Substitutions in a minibinder against a PAAR domain-containing protein

The target was a PAAR domain-containing protein from Herbaspirillum.

Target sequence: MPRAIIRLDDPTSHGGVVQEGFANVKLYGKAMAGVGHRGYCPQCRCEFVILAGEETYEYLGRKAAVEGMLTSCGAVLIATQHLAKITPTPKQA

Starting binder sequence: GEEEEEEELMENVNVFVALMMGGGPINEDVADNFSFAPEGLAKFQRYARSSPRFRRRFRRKEREAVRRDPRYRRQFDKLKRRIFGQ

In silico complex, binder last:
Amino acid sequence: MPRAIIRLDDPTSHGGVVQEGFANVKLYGKAMAGVGHRGYCPQCRCEFVILAGEETYEYLGRKAAVEGMLTSCGAVLIATQHLAKITPTPKQA
Amino acid sequence: GEEEEEEELMENVNVFVALMMGGGPINEDVADNFSFAPEGLAKFQRYARSSPRFRRRFRRKEREAVRRDPRYRRQFDKLKRRIFGQ
Repeated sequence: MPRAIIRLDDPTSHGGVVQEGFANVKLYGKAMAGVGHRGYCPQCRCEFVILAGEETYEYLGRKAAVEGMLTSCGAVLIATQHLAKITPTPKQA
Repeated sequence: GEEEEEEELMENVNVFVALMMGGGPINEDVADNFSFAPEGLAKFQRYARSSPRFRRRFRRKEREAVRRDPRYRRQFDKLKRRIFGQ
């Protein structure tokens, strides 16, 4: 199932917002985000960290974040663009 | 405008390259797994046919990637087939 790439300024299910991304990789004008990038959650009143990304795609040591991945405060990431998506690569034994 | 659309298309190419070259083992499936919406693909094909500037920028990215590792040529060949309609 293809999942949309998460970017800077994308919301979370808690009403939070992604506040970091890769400085040099943009998608439709906003920086792509990955595991370990941070944001703020007003519901939890905390900074969150993106905990998970697409396991087979890594950039600068961080897995690429896609829609539906969890944050440290228990929210899920919501994409605001749906034109570029990635499909998980099947694992090889 | 046309400049903004061309930049958006090149941003997609940059994401493709970033995912392909990512820092781990070469991901040979990126061209198969990176998808565009149909209207996005149509823009790629239009600019590939009609914009010498887009073609030069695309080829520059390809040359830079292949120079680092010749195996990236196969991934670019797959992407070119989708964009140039072959």

All structures and outcomes here reflect a computational prediction of the interface, not a measurement.

1. The first binder mutant was D29N+E39Y. Loop residue D29 had rested against target T89, and E39, in helix 2, had grazed target L83. The mutant ranked far lower than the starting design, which remained the parent. It could not be placed reliably on the target, so no contacts explained the drop.

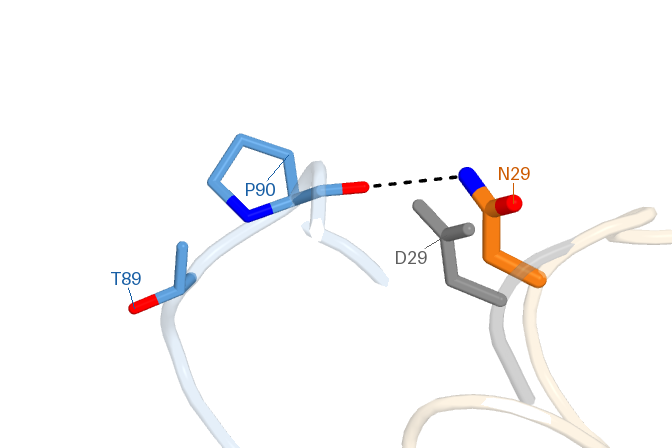
D29N beside target T89 and P90, with the old side chain gray, the new one orange and target residues blue. Only one of the repeated predictions is pictured each time, with dashes for its possible hydrogen bonds; the text counts only contacts that most of the models share.

2. G22Q+F36A changed a loop glycine lying lightly against target E58, Y59 and L60, and a strand phenylalanine at the edge of target L83. The calculation strongly disfavored the pair and gave no dependable complex. Lost glycine flexibility or lost aromatic bulk may have disturbed the binder's shape.

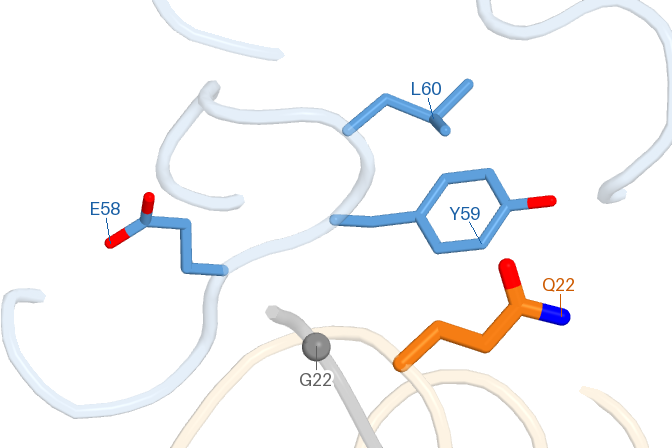
G22Q near target E58, Y59 and L60.

3. In V15E+F34Q, the original helix 1 valine had packed against target V25 and L27, and the strand phenylalanine against target I86. The substitutions were predicted to impair binding severely. Docking became uncertain, plausibly because polar groups now faced hydrophobic surfaces, though neither substitution could be blamed individually.

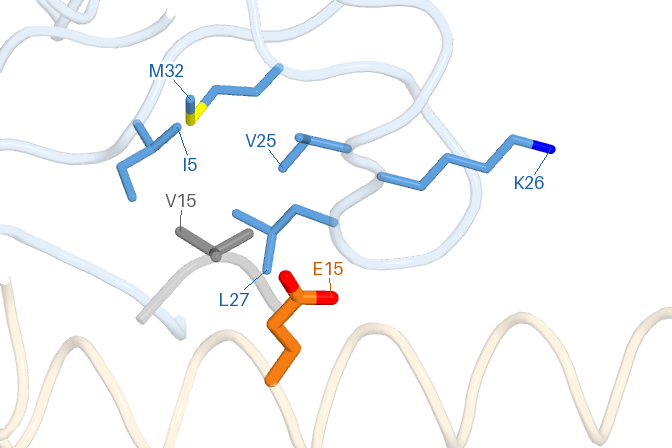
V15E overlaid on the parent's pose, among target I5, V25, K26, L27 and M32.

4. A18S+E39D replaced the helix 1 alanine nestled against target V25 and Y59 and shortened the glutamate near target L83. By the score, this mutant was far inferior. No trustworthy arrangement emerged. A hydroxyl may suit that nonpolar site poorly, but E39D could also have contributed.

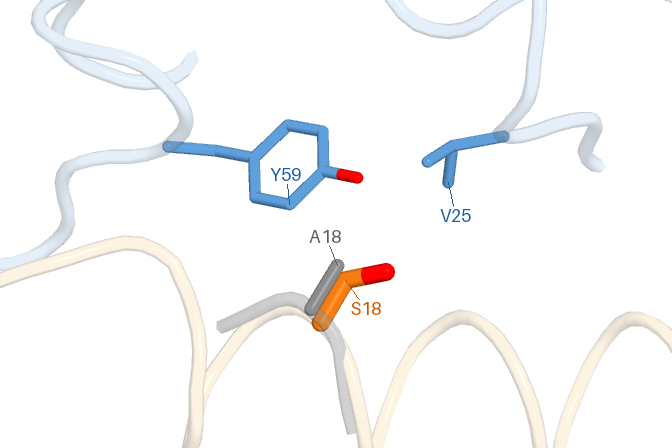
A18S overlaid on the parent's pose, with target V25 and Y59.

5. N12D altered a helix 1 asparagine that had both hydrogen-bonded to and leaned on target Y28. It ranked much lower, and the binder's position was left unresolved. Since aspartate has nearly the same shape, the likely cause was its negative charge or the loss of the amide's hydrogen-bond donor.

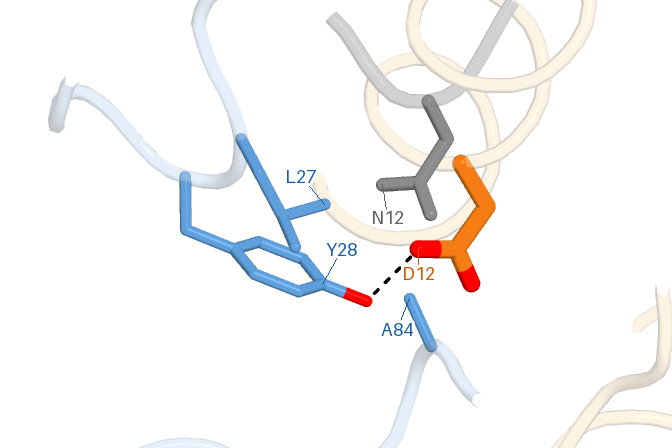
N12D with target L27, Y28 and A84.

6. E11Q+N33M changed two polar residues. E11, in helix 1, had touched target K26 and Y28 and hydrogen-bonded to the backbone of Y28 and G29. Binder loop residue N33 had hydrogen-bonded to target Y57 and T89 and paired backbones with T87. A large impairment of binding was predicted, with no reliable pose. Methionine cannot reproduce asparagine's side-chain hydrogen bonds, although neutralizing E11 may also have mattered.

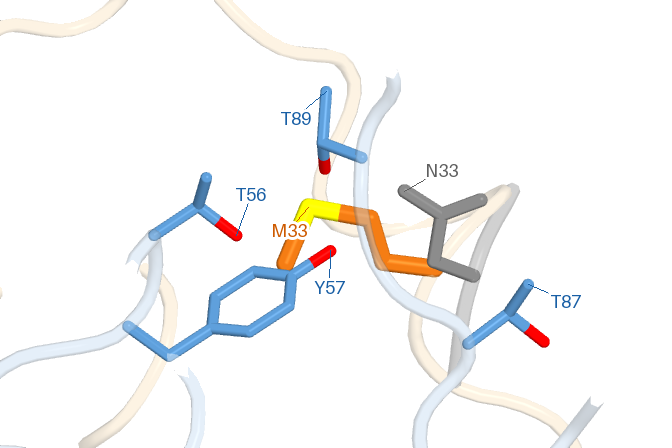
N33M overlaid on the parent's pose, near target T56, Y57, T87 and T89.

7. V30F enlarged a loop valine that had packed against target Y57. The mutant ranked higher and became the parent. F30 kept the same partner, while binder N27 lost its contact with target Y57 and its hydrogen bond to the T56 backbone. An aromatic ring may cover the tyrosine better, but the contacts alone did not account for the gain.

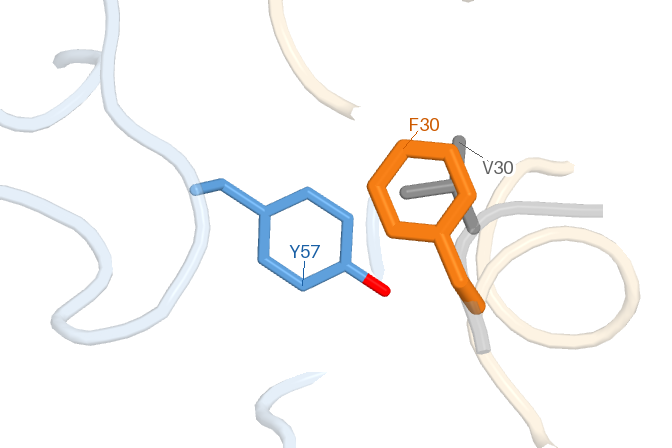
V30F beside target Y57.

8. N12T+N33R replaced the helix 1 asparagine bonded to target Y28 and the loop asparagine engaging target T87 and T89. Strongly favored by the calculation, both substitutions joined F30 in the new parent. T12 packed against target L27 instead of Y28. R33 kept the T87 and T89 interactions, formed a salt bridge with target E54, hydrogen-bonded to T56 and lay against Y57. Binder L19 also reached target A64. Arginine's length and charge offered an attractive explanation, but its share could not be separated from threonine's.

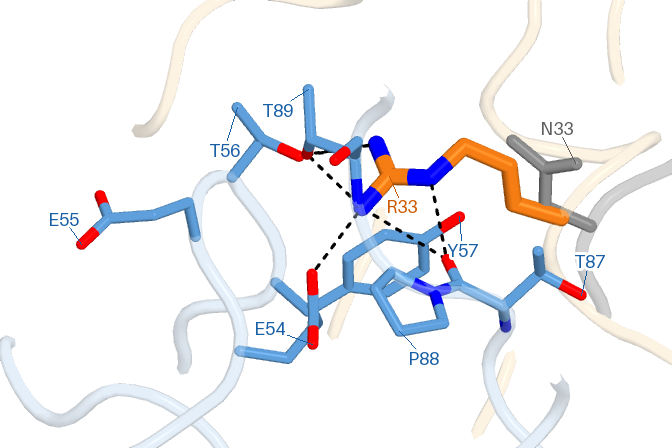
N33R among target E54, T56, Y57, T87 and T89.

9. E11D+F34G shortened the glutamate that had reached target K26 and the Y28 and G29 backbone, and removed the strand ring that by now rested on target I5. The mutant was greatly inferior by the score and had no well-defined placement. Aspartate may have been too short, and glycine both removes packing and tends to destabilize strands.

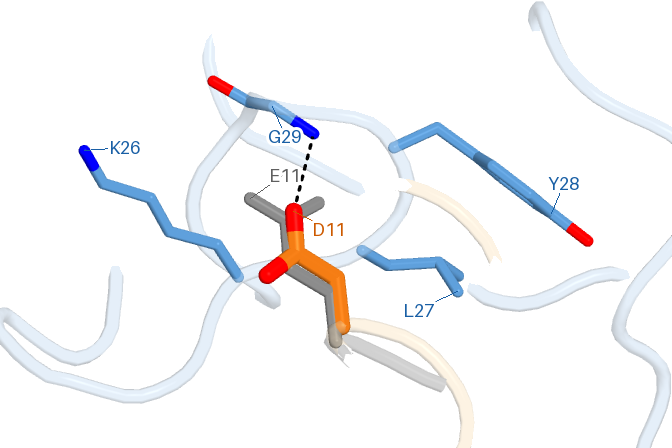
E11D near target K26, L27, Y28 and G29.

10. E8R reversed the charge of a helix 1 residue lying against target Y28. This was predicted to impair binding substantially. R8 still packed against that tyrosine, so the contacts left the result unexplained. An electrostatic preference for glutamate was one possibility.

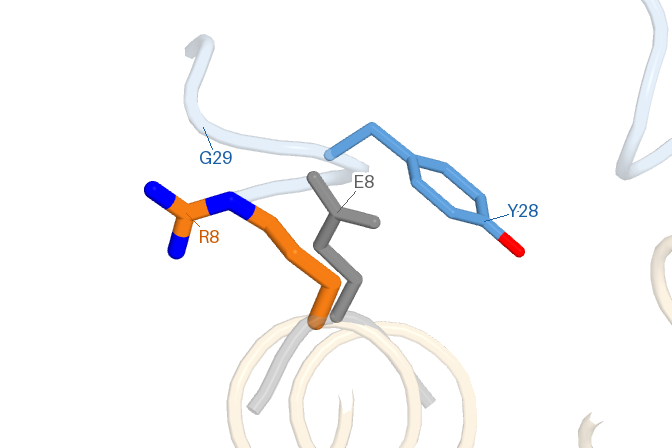
E8R with target Y28 and G29.

11. A18I+D29I put isoleucine at the helix position facing target V25 and Y59 and at a loop position now just brushing target Y57. The calculation heavily disfavored it and settled on no credible complex. A branched side chain may have crowded position 18, or the loop may have needed its aspartate.

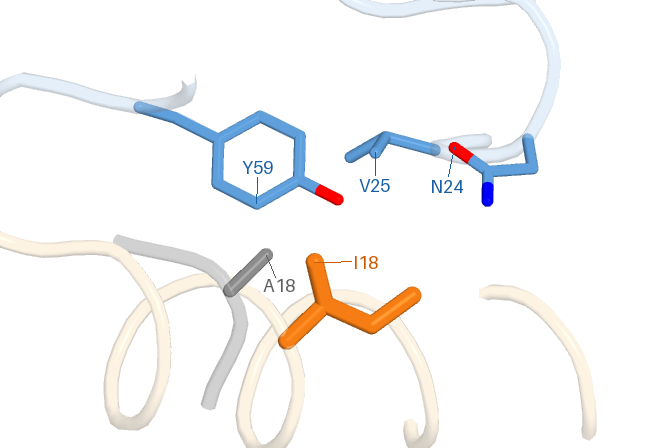
A18I near target N24, V25 and Y59.

12. F30V+R33N restored the starting residues in the loop. F30 had packed against target Y57 and bonded to it through the binder backbone, while R33 had spanned target E54, T56, Y57, T87 and T89. The mutant ranked far below the parent. V30 scarcely reached Y57, and N33 hydrogen-bonded to Y57 and T89 but missed E54 and T56. Binder L19 also left target E58 and A64. T12, still present, was evidently not enough to sustain the parent's standing.

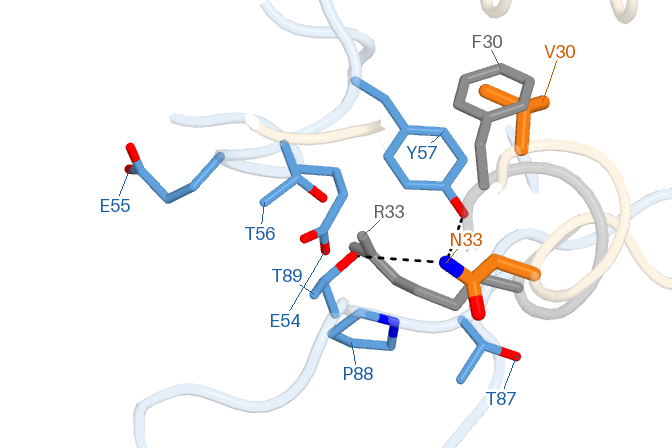
R33N and F30V with target E54, T56, Y57, T87 and T89.

13. R33A+F36Y truncated the arginine salt-bridged to target E54 and added a hydroxyl to the strand ring near target L83. Predicted binding was sharply impaired, and the pose was unreliable. Alanine could supply none of arginine's polar side-chain interactions, a likely cost, though the tyrosine's effect remained unknown.

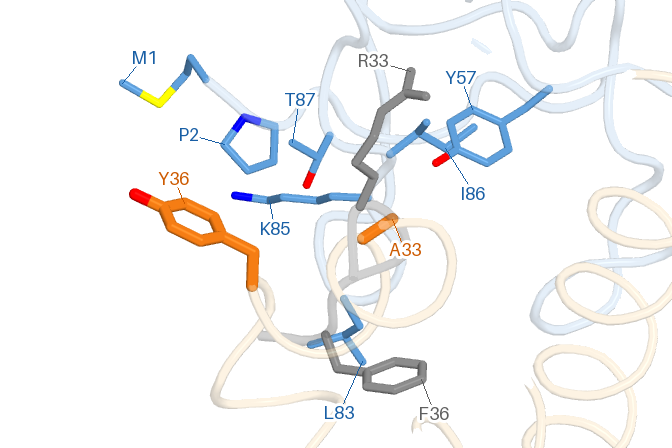
R33A and F36Y with target P2, Y57, L83, K85, I86 and T87.

14. E8W+G22Q enlarged the helix residue on target Y28 and the loop glycine skimming target E58, Y59 and L60. The score marked it as far inferior. W8 touched target Y28 and L83, and Q22 touched Y59, but binder T12, V15 and L19 lost their respective contacts with target L27, V25 and A64. The added bulk may have shifted helix 1 off its hydrophobic seat.

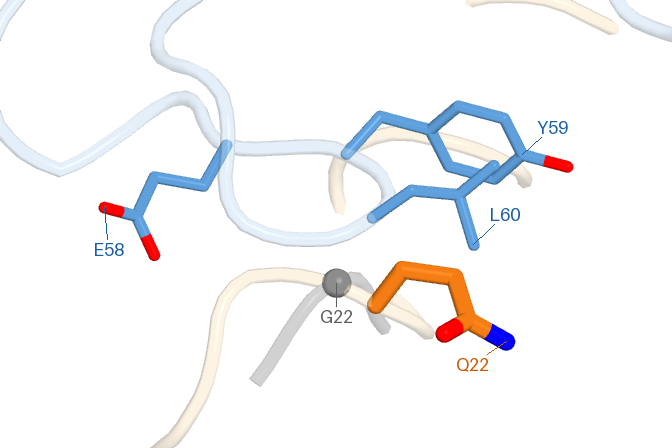
G22Q alongside target E58, Y59 and L60.

15. L19G+P25R removed a helix 1 leucine set among target M32, Y57, E58 and A64, and a loop proline in marginal contact with target T56. It ranked much lower. G19 only grazed target T56 and Y57, and R25 found no lasting partner. Binder V15 and A18 picked up target Y57, while R33 lost its salt bridge. The interface seemed to rearrange, perhaps through lost leucine packing or a looser backbone.

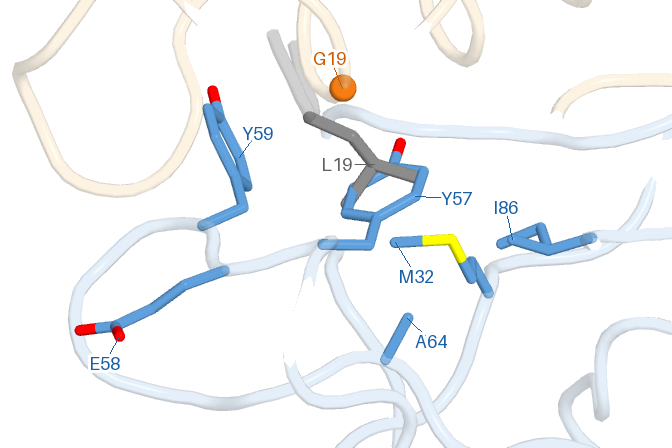
L19G among target M32, Y57, E58, Y59, A64 and I86.

16. A18F+R33H changed the alanine against target V25 and Y59 and the arginine reaching target E54, T56 and Y57. The pair was strongly disfavored by the calculation. F18 contacted target F22, V25, M32 and R62, but binder V15 lost target V25, and binder L19 lost target Y57 and E58. H33 retained only target T87 and T89. The phenyl ring probably displaced neighboring packing, while histidine lacked arginine's reach.

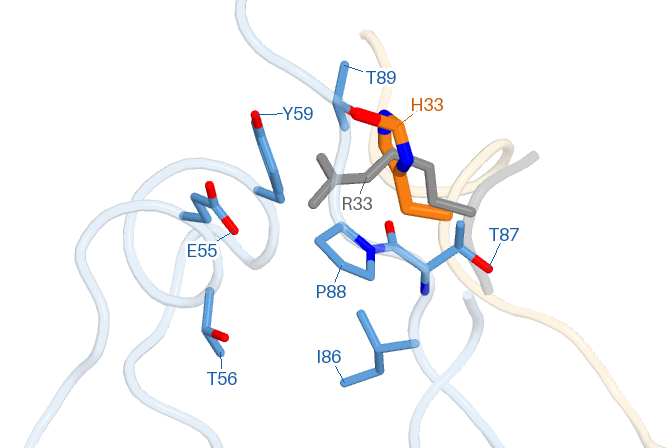
R33H near target E55, T56, T87 and T89.

17. Q75E introduced a charge in helix 4, where glutamine had made no persistent target contact. The mutant ranked about level with the parent and was not carried forward. E75 likewise stayed clear of the target, which probably explained the neutral result.

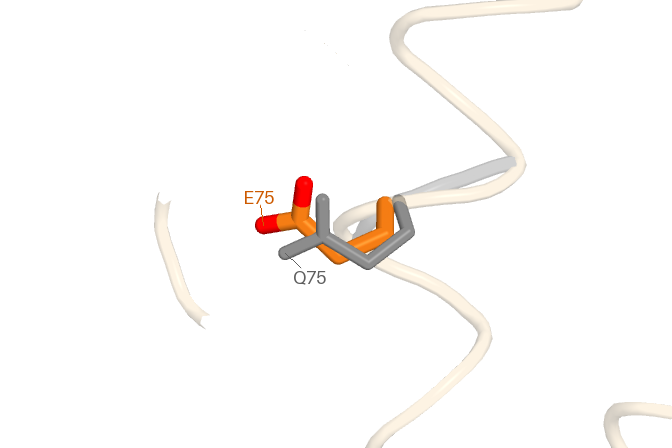
Q75E, with no target residue close enough to be drawn.

18. A37Q lengthened a loop alanine that had packed against target L83 and shared a backbone hydrogen bond with it. By the score, it was markedly inferior. The hydrogen bond survived but the packing did not, and binder T12 and F34 lost target L27 and I5, respectively. With the backbones so close, there was probably little room for glutamine.

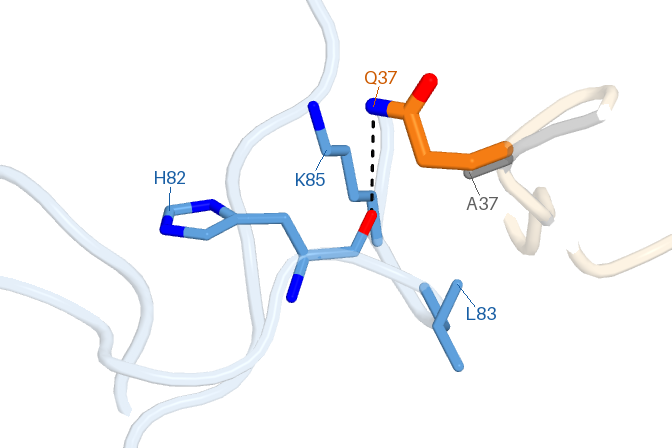
A37Q with target H82, L83 and K85.

19. M20L+G40A exchanged a helix 1 methionine without a regular target partner and a helix 2 glycine that had hardly touched target L83. The pair was predicted to improve binding and was kept. A40 packed against target L83, while L20 remained without a steady contact. Alanine may have filled a small gap and stabilized its helix, though leucine could have helped within the binder.

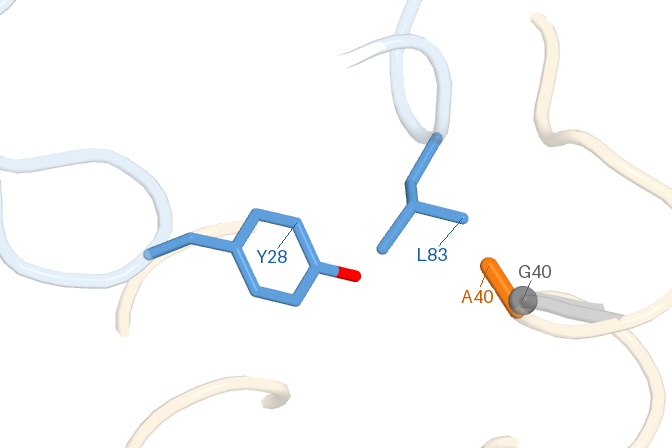
G40A near target Y28 and L83.

The best design carried N12T+M20L+V30F+N33R+G40A. It ranked far higher than the starting binder, and its interface was predicted with confidence.

Final binder sequence: GEEEEEEELMETVNVFVALLMGGGPINEDFADRFSFAPEALAKFQRYARSSPRFRRRFRRKEREAVRRDPRYRRQFDKLKRRIFGQ

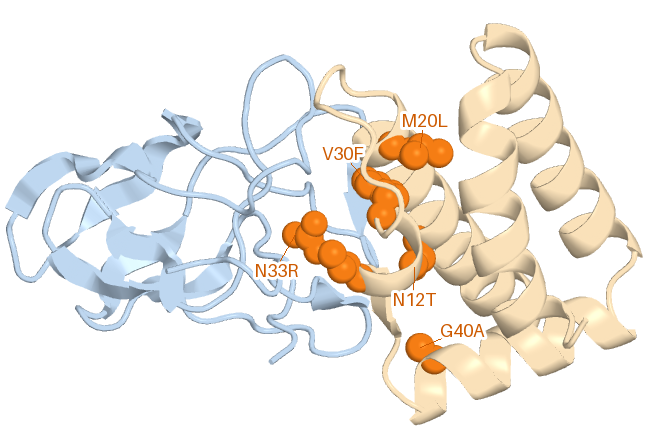
The final complex, with the target pale blue, the binder pale orange and side chains that differ from the start as orange spheres.

The predictions favored a closely fitted hydrophobic face on binder helix 1: V15 against target V25 and L27, a small A18 against target V25 and Y59, and a larger aliphatic L19 among target M32, Y57, E58 and A64. Beside them, binder E8 lay on target Y28, binder E11 reached the target backbone at Y28 and G29, and an uncharged T12 met target L27.

In the following binder loop, the calculation preferred aromatic F30 on target Y57 and long, positive R33 reaching target E54 and T56. Binder R33, S35 and A37 paired backbones with target T87, K85 and L83. Hydrophobic F34 covered target I5, and the small alanines at binder positions 37 and 40 fitted against target L83.

Single substitutions argued against arginine at binder position 8, aspartate at 12 and glutamine at 37. Paired substitutions suggested, less directly, avoiding polar or missing side chains at the hydrophobic positions, bulk at 18 or 22, and shorter residues at 33. New contacts from bulky residues were disfavored when they came with a loss of helix 1's existing packing.